Mutating a minibinder against a thioredoxin family protein

The target is a thioredoxin family protein from Actinomycetes.

Target sequence: MDVELLVIAECPHTAAALELLRQALAELGVPGQPVRTTIITDDARARERDFPGSPTFLIDGVDPFGQPSQPAALACRLYDTPAGRRPIPDATRLRDALSAARRAHR

Starting binder sequence: MKEYRLVITKLEEKGKYYWVEVTIKVDGDRYIYNRGVSKEEYERLKKFKGQEFIITEDISVDEAFELFLKLLQ

Predicted starting complex, target first:
């Protein structure tokens, strides 16, 4: 399984996003799964990665929160969660996406 | 050949887990890896915090990260 976190430089939500991933991986019994954080530094990099804003989570190269026609942006991103619009995604949905990816690698 | 510069930039005990952060620079790009490790590995890695290592190999950044931690065991 490949787990990547995409952020802009100085993203104020990087620590919270990383903690969300660490907690989910620990709960799934795989704290040893590496998380790679990639800094998106310019608009060309953002377009190359189809980066919809910071932070973005990629699991096996797929954004589990991605929507069709979402434009690339060198900017902050908002997520729809049960608690409203937030700068990081719902923890249960992220964990479920990681769990599904683990099962696919069996 | 690629020249990887690797540094353990953070070690953190949180809950019952031991977390290691490695920053890797290669070809003008920067990558930050985080993973959980055993307590024994954590204690061995602590003494290398902040120390820069250079690995020159024709491998991926993911492979460089894994090789780096393996070499410090």
């Amino acid at each position: 399984m490949d787990v990547e976190l995409l952020v802009i430089a100085e993203c104020p939500h990087t620590a919270a996003a990383l903690e969300l991933l660490r907690q989910a991986l620990a709960e799934l019994g795989v704290p040893g799964q590496p998380v790679r954080t990639t800094i998106i530094t310019d608009d060309a990099r953002a377009r190359e990665r189809d980066f919809p804003g910071s932070p973005t989570f990629l699991i096996d190269g797929v954004d589990p929160f991605g929507q069709p026609s979402q434009p690339a942006a060198l900017a902050c991103r908002l997520y729809d969660t049960p608690a409203g619009r937030r700068p990081i995604p719902d923890a249960t949905r992220l964990r479920d996406a990681l769990s599904a990816a683990r099962r696919a690698h069996r | 050949m690629k020249e990887y510069r690797l540094v353990i930039t953070k070690l953190e005990e949180k809950g019952k887990y031991y977390w290691v952060e490695v920053t890797i620079k290669v070809d003008g790009d920067r990558y930050i890896y985080n993973r959980g490790v055993s307590k024994e590995e954590y204690e061995r890695l602590k003494k290398f915090k902040g120390q820069e290592f250079i690995i020159t190999e024709d491998i991926s950044v993911d492979e460089a990260f894994e090789l780096f931690l393996k070499l410090l065991q």

Every structure and every effect on binding described here comes from computation, not experiment.

The starting binder serves as the working design, and the first change to it is W19I+Y33F. Trp19, on the binder's second strand, rests against the target's Arg22 and Pro31, while Tyr33, on the third strand, lies against the target's Arg36. The pair is predicted to weaken binding greatly, and no reliable complex emerges. Isoleucine probably cannot cover the surface that tryptophan's broad ring does, although this design cannot separate the two mutations.

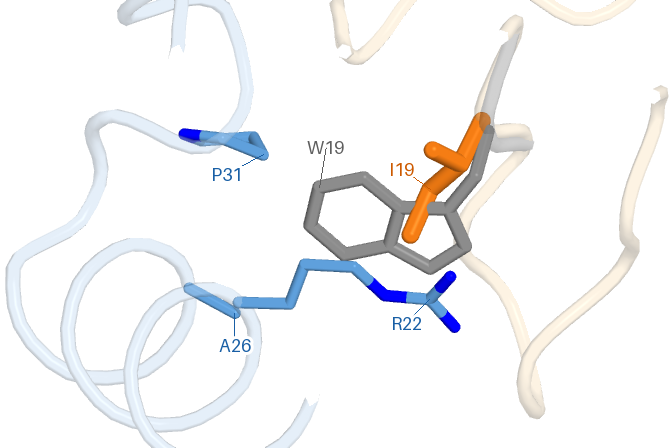
Close-up of W19I overlaid on the working design's pose, with the old side chain gray, the new one orange and the target's Arg22, Ala26 and Pro31 blue. These views use one predicted model apiece and draw its polar contacts as dashes; the text counts only contacts that most of the models share.

In Y17S+E66R, the binder exchanges Tyr17, a second-strand residue touching the target's Ala26 and Pro31, and Glu66, a second-helix residue that only grazes the target's Pro34. The result is a large predicted loss. The binder sits differently, and neither new residue holds a lasting contact. Losing the ring or reversing the charge could be responsible.

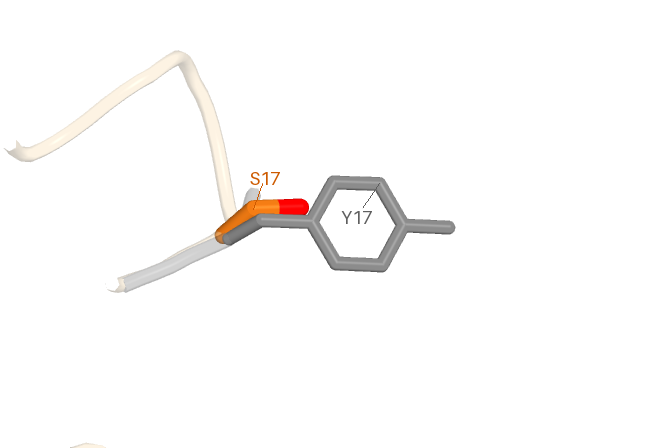
Close-up of Y17S with the binders superimposed and no target residue near enough to draw.

G36E adds a side chain to the binder's third strand at Gly36, whose backbone forms a hydrogen bond with that of the target's Pro31. This is expected to reduce affinity sharply, and the binder's placement becomes uncertain. A carboxylate may be poorly accommodated beside a nonpolar proline, or the backbone may need glycine's flexibility.

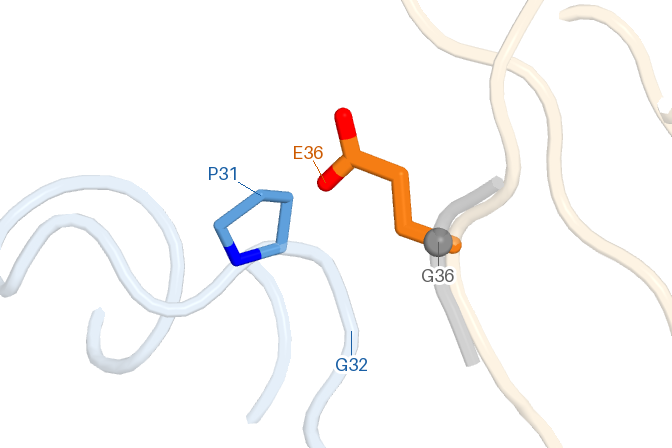
Close-up of G36E beside the target's Pro31 and Gly32.

W19Y+Y31K replaces two of the binder's rings: Trp19, against the target's Arg22 and Pro31, and third-strand Tyr31, against the target's Arg36. Binding is predicted to weaken greatly. The binder adopts another orientation in which neither new residue stays in touch with the target. Tyrosine offers less surface than tryptophan, and lysine would bring a positive charge toward an arginine, so both are plausible causes.

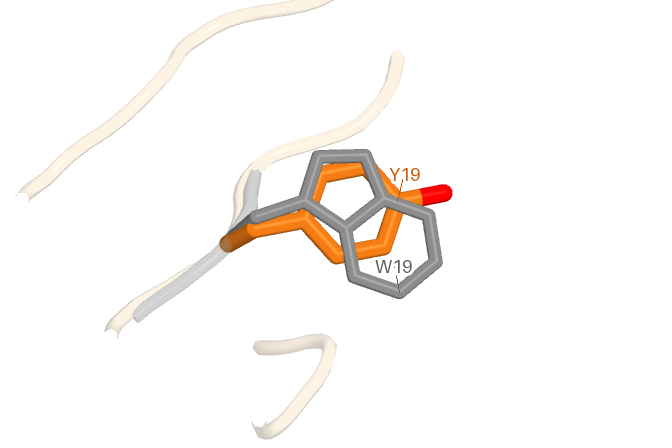
Close-up of W19Y with the binders superimposed and no target residue within drawing range.

Y17S on its own removes the binder ring that lies on the target's Ala26 and Pro31. A large predicted loss follows. Ser17 merely brushes the target's Arg22. The binder's Arg35 gains contact with the target's Pro34, but its Lys14 stops packing against the target's Glu19. Serine seems too small and polar to cover the Ala26 and Pro31 patch, and this mutation is damaging even without E66R.

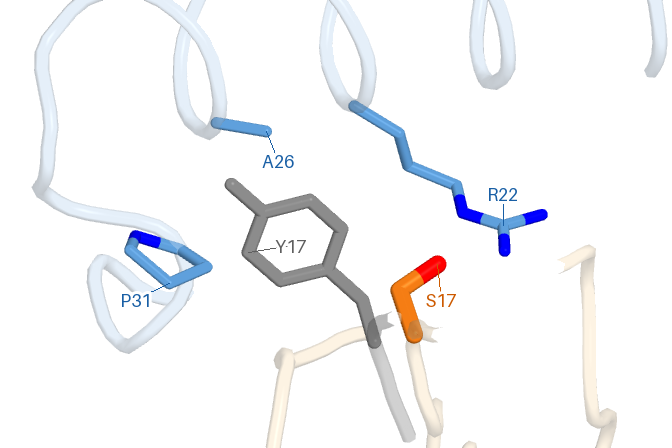
Close-up of Y17S with the target's Arg22, Ala26 and Pro31.

E12H+Y17T changes the same tyrosine along with Glu12, which reaches from the binder's first strand to form a salt bridge with the target's Arg22. The combination is expected to reduce affinity greatly and yields no dependable binding arrangement. Histidine lacks the negative charge, and threonine, like serine, falls well short of a ring's reach. Their separate costs are unknown.

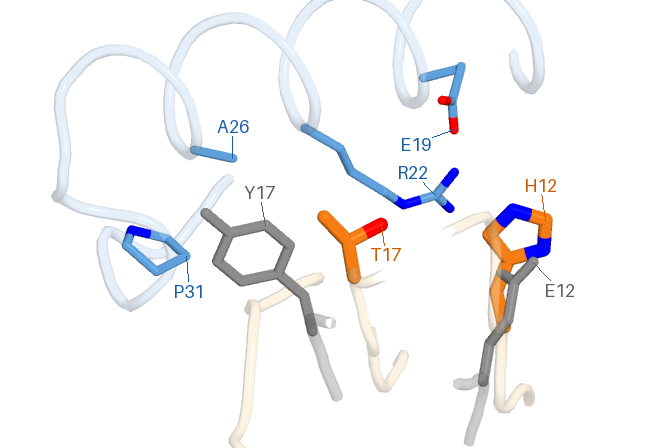
Close-up of E12H+Y17T with the target's Glu19, Arg22, Ala26 and Pro31.

R30T+Y33F alters the binder's third strand, where Arg30 makes only glancing contact with the target's Thr37 and Ile39, and Tyr33 lies against the target's Arg36. The pair is predicted to strengthen binding greatly and becomes the working design. Thr30 packs against Ile39 and forms a backbone hydrogen bond with it, while Phe33 keeps the Arg36 contact. The binder's Tyr31 now also touches the target's Thr38, and its second-helix Asp62 packs against Arg36, already its salt-bridge partner.

Threonine branches at the beta carbon and favors an extended backbone, so it may help lengthen the pairing between binder and target strands. Neither mutation is tested alone, however, and the credit belongs to the pair. The presence of Y33F here does suggest that W19I was the costly half of the first design.

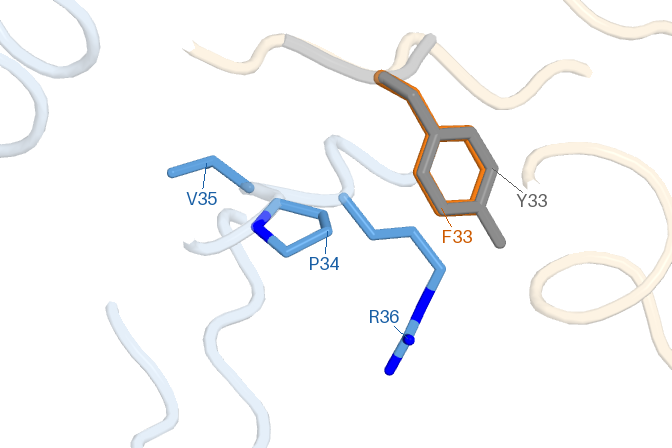
Close-up of Y33F with the target's Pro34, Val35 and Arg36.

E66R is now applied alone, reversing the charge of the binder's helical glutamate that skims the target's Pro34. The predicted loss is large, with no convincing complex. So faint a contact does not explain the result. Extra positive charge may be unfavorable against a site bearing several arginines.

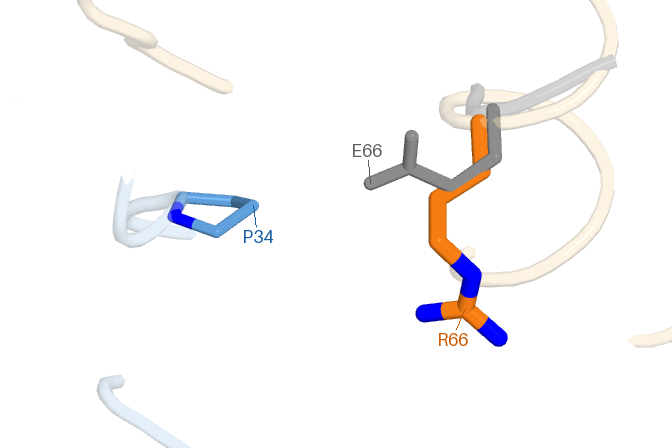
Close-up of E66R overlaid on the working design's pose, with the target's Pro34.

K14E+F33P changes the binder's first-strand Lys14, which packs against the target's Glu19 and forms a salt bridge with it, and Phe33, which covers the target's Arg36. This design is predicted to weaken binding substantially. Glu14 finds a salt bridge with the target's Arg22 but sits near the like charge of Glu19. Pro33 hardly touches the target's Val35, Arg36 and Thr37, and the binder's Asp62 loses its packing on Arg36. Proline has no backbone NH and fits poorly within strands, so strand distortion and charge repulsion may both contribute.

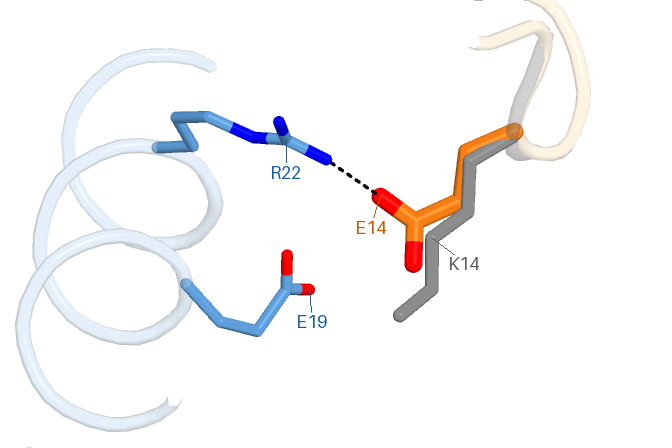
Close-up of K14E with the target's Glu19 and Arg22.

Y31N puts a small amide in place of the binder tyrosine that now spans the target's Arg36 and Thr38. Affinity is expected to fall sharply, and no trustworthy pose remains. An aromatic face can lie along an arginine side chain, whereas asparagine offers little such surface and is a poorer strand former. Either property could matter.

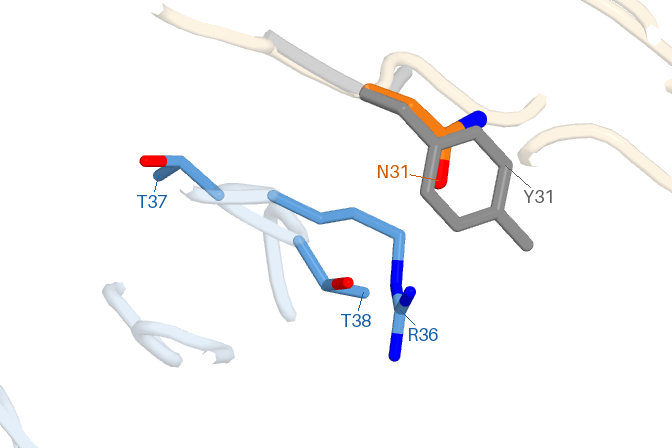
Close-up of Y31N overlaid on the working design's pose, with the target's Arg36, Thr37 and Thr38.

N34S+G36S acts on two third-strand binder residues. Asn34 touches the target's Leu18 and makes a backbone hydrogen bond with its Val35, and Gly36 makes one with its Pro31. The outcome is a large predicted loss. Neither serine keeps a consistent contact, and the binder's Lys14 loses its packing on the target's Glu19. Serine can form the same backbone bonds in principle, so their disappearance suggests that this end of the strand no longer seats properly.

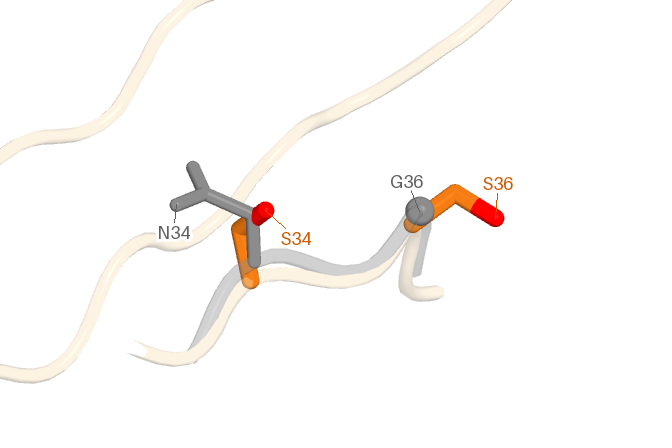
Close-up of N34S+G36S with the binders superimposed and no target residue close enough to show.

E12N neutralizes the binder glutamate that pairs with the target's Arg22. It is predicted to weaken binding greatly, leaving the docking uncertain. Asparagine is shorter and uncharged and cannot form that salt bridge. The cost may reflect the lost bridge or a broader shift in the binder's charge.

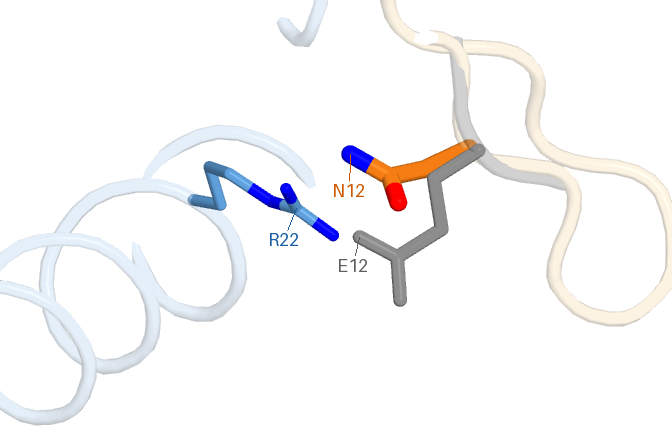
Close-up of E12N overlaid on the working design's pose, with the target's Arg22.

G36Y places a ring on the binder at Gly36, the backbone partner of the target's Pro31. The mutation is expected to reduce affinity, though less severely than the earlier losses. Tyr36 retains the backbone bond, packs against Pro31 and the target's Arg22, and forms a hydrogen bond to that arginine. The binder's Lys14 shifts its packing from the target's Glu19 to Arg22, Glu12 loses its salt bridge, and Tyr17 leaves the target's Ala26. A large side chain can therefore fit, but apparently by displacing neighbors whose contacts are worth more.

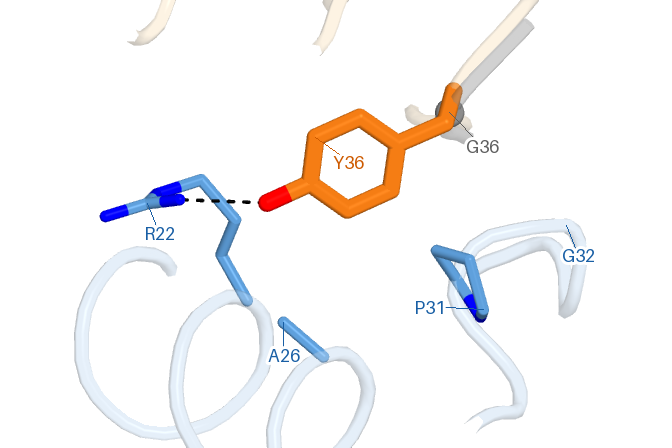
Close-up of G36Y with the target's Arg22, Ala26, Pro31 and Gly32.

E12K+W19M changes two binder residues that meet the target's Arg22: Glu12, through a salt bridge, and Trp19, which also touches the target's Pro31. The prediction is a large loss of binding. The binder moves to another position, with neither replacement reliably engaged. Lysine would repel the arginine and flexible methionine lacks a flat ring, so either could unsettle this region.

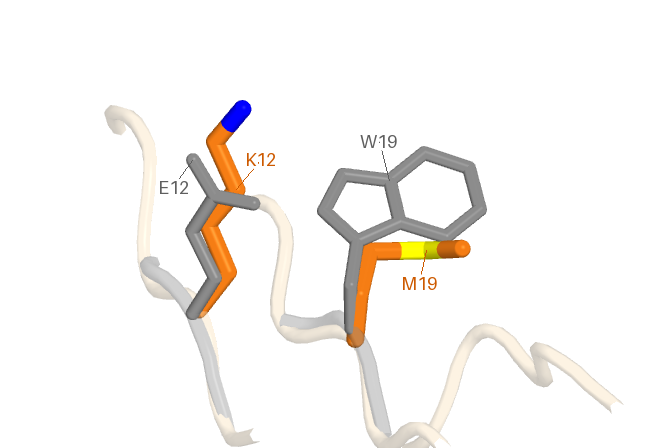
Close-up of E12K+W19M with the binders superimposed and no target residue near enough to include.

W19D+F33W removes the binder's tryptophan from the target's Arg22 and Pro31 and introduces one at Phe33, against the target's Arg36. Together they are expected to reduce affinity greatly, and no well-defined complex forms. Aspartate could in principle pair with Arg22 but cannot replace the nonpolar surface. Every design lacking Trp19 has fared badly, although each carries a second mutation, and the effect of Trp33 remains unresolved.

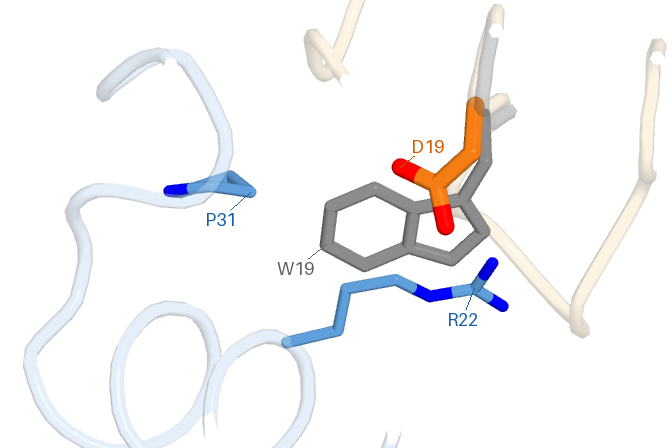
Close-up of W19D overlaid on the working design's pose, with the target's Arg22 and Pro31.

N34Q lengthens by one methylene the binder's Asn34, which touches the target's Leu18 and bonds to the backbone of its Val35. This conservative change brings a large predicted loss. Gln34 keeps both interactions, so the contacts do not account for the result. A longer polar group may be awkward in these largely nonpolar surroundings.

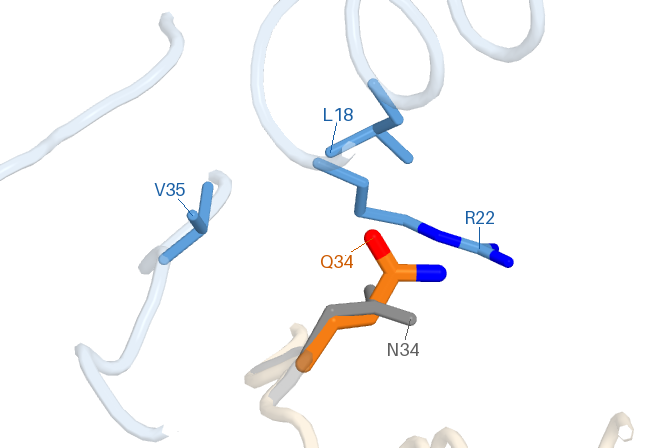
Close-up of N34Q with the target's Leu18, Arg22 and Val35.

N34L substitutes a hydrocarbon of similar size for the same binder amide beside the target's Leu18 and Val35. It is predicted to strengthen binding and is carried into the working design. Leu34 preserves the Val35 backbone bond and packs against the target's Arg22 instead of Leu18. The binder's Trp19 extends to the target's Ala26, and its Lys14 packs on Arg22 instead of the target's Glu19.

Leucine probably suits the aliphatic stem of Arg22 and avoids the cost of shielding a polar group from water, consistent with the poor showing of glutamine and of the serine pair. The binder's Glu12 loses its salt bridge with Arg22, so that bridge appears dispensable in this arrangement.

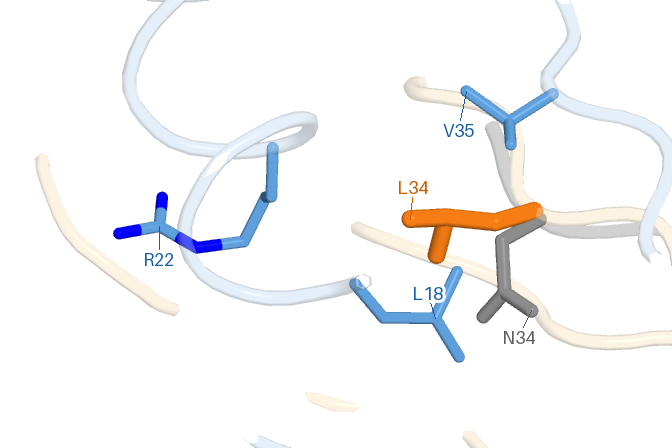
Close-up of N34L with the target's Leu18, Arg22 and Val35.

Y17E+R35I replaces the binder's Tyr17, on the target's Ala26 and Pro31, and third-strand Arg35, which touches the target's Gly32 and Pro34 and donates a hydrogen bond to the Gly32 backbone. The pair is predicted to weaken binding. Glu17 forms a salt bridge with the target's Arg22, and Ile35 keeps the packing but lacks the hydrogen bond. The binder's Trp19 withdraws from Ala26 and its Leu34 from Arg22. The new charge pair seems insufficient to repay these losses.

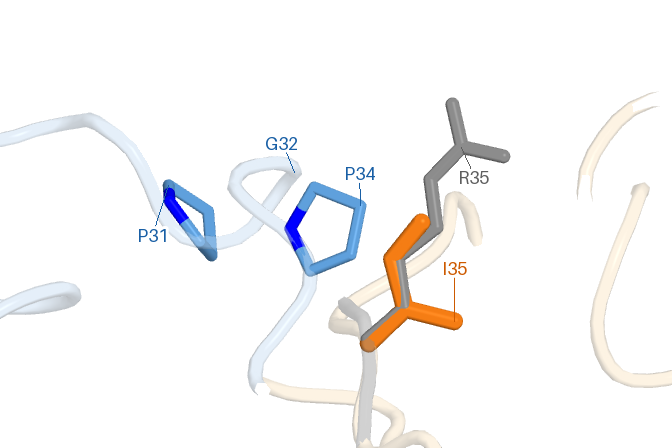
Close-up of R35I with the target's Pro31, Gly32 and Pro34.

The best design overall carries R30T+Y33F+N34L. It has a confidently modelled interface and a large predicted gain over the starting binder.

Final binder sequence: MKEYRLVITKLEEKGKYYWVEVTIKVDGDTYIFLRGVSKEEYERLKKFKGQEFIITEDISVDEAFELFLKLLQ

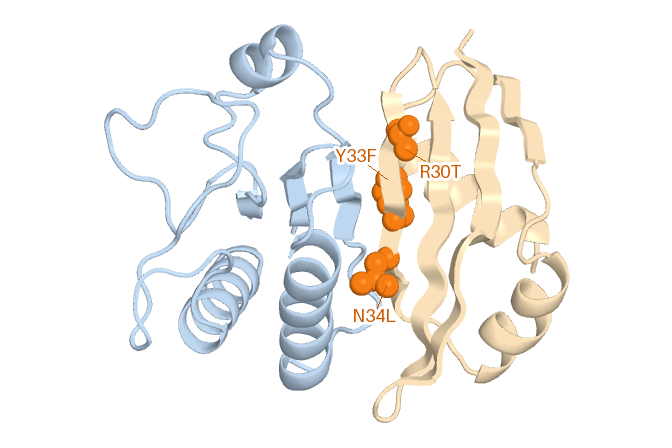
The whole final complex, with the target pale blue, the binder pale orange and the side chains that differ from the start as orange spheres.

Against this target, the predictions favor a binder strand anchored by backbone hydrogen bonds from positions 30, 32, 34 and 36 to the target's Ile39, Thr37, Val35 and Pro31. Along it, they favor threonine at 30 together with phenylalanine at 33, a nonpolar leucine at 34 and glycine at 36. Aromatic side chains cover two target patches: the binder's Tyr31 and Phe33 lie on Arg36, while its Tyr17 and Trp19 share the surface formed by Arg22, Ala26 and Pro31. The binder's Arg35 and Phe65 meet the target's Pro34.

Complementary charges surround this packing. The binder's Lys14, Asp29 and Asp62 pair with the target's Glu19, Arg45 and Arg36, although the two aspartates were never varied. Glu12 and Glu66 also appear worth keeping, despite having no strong contacts in the final model. The predictions disfavor shrinking the aromatic residues, putting serine or glutamine at 34 or proline within the pairing strand, adding a side chain at 36, and giving up nonpolar packing for another salt bridge to the target's Arg22.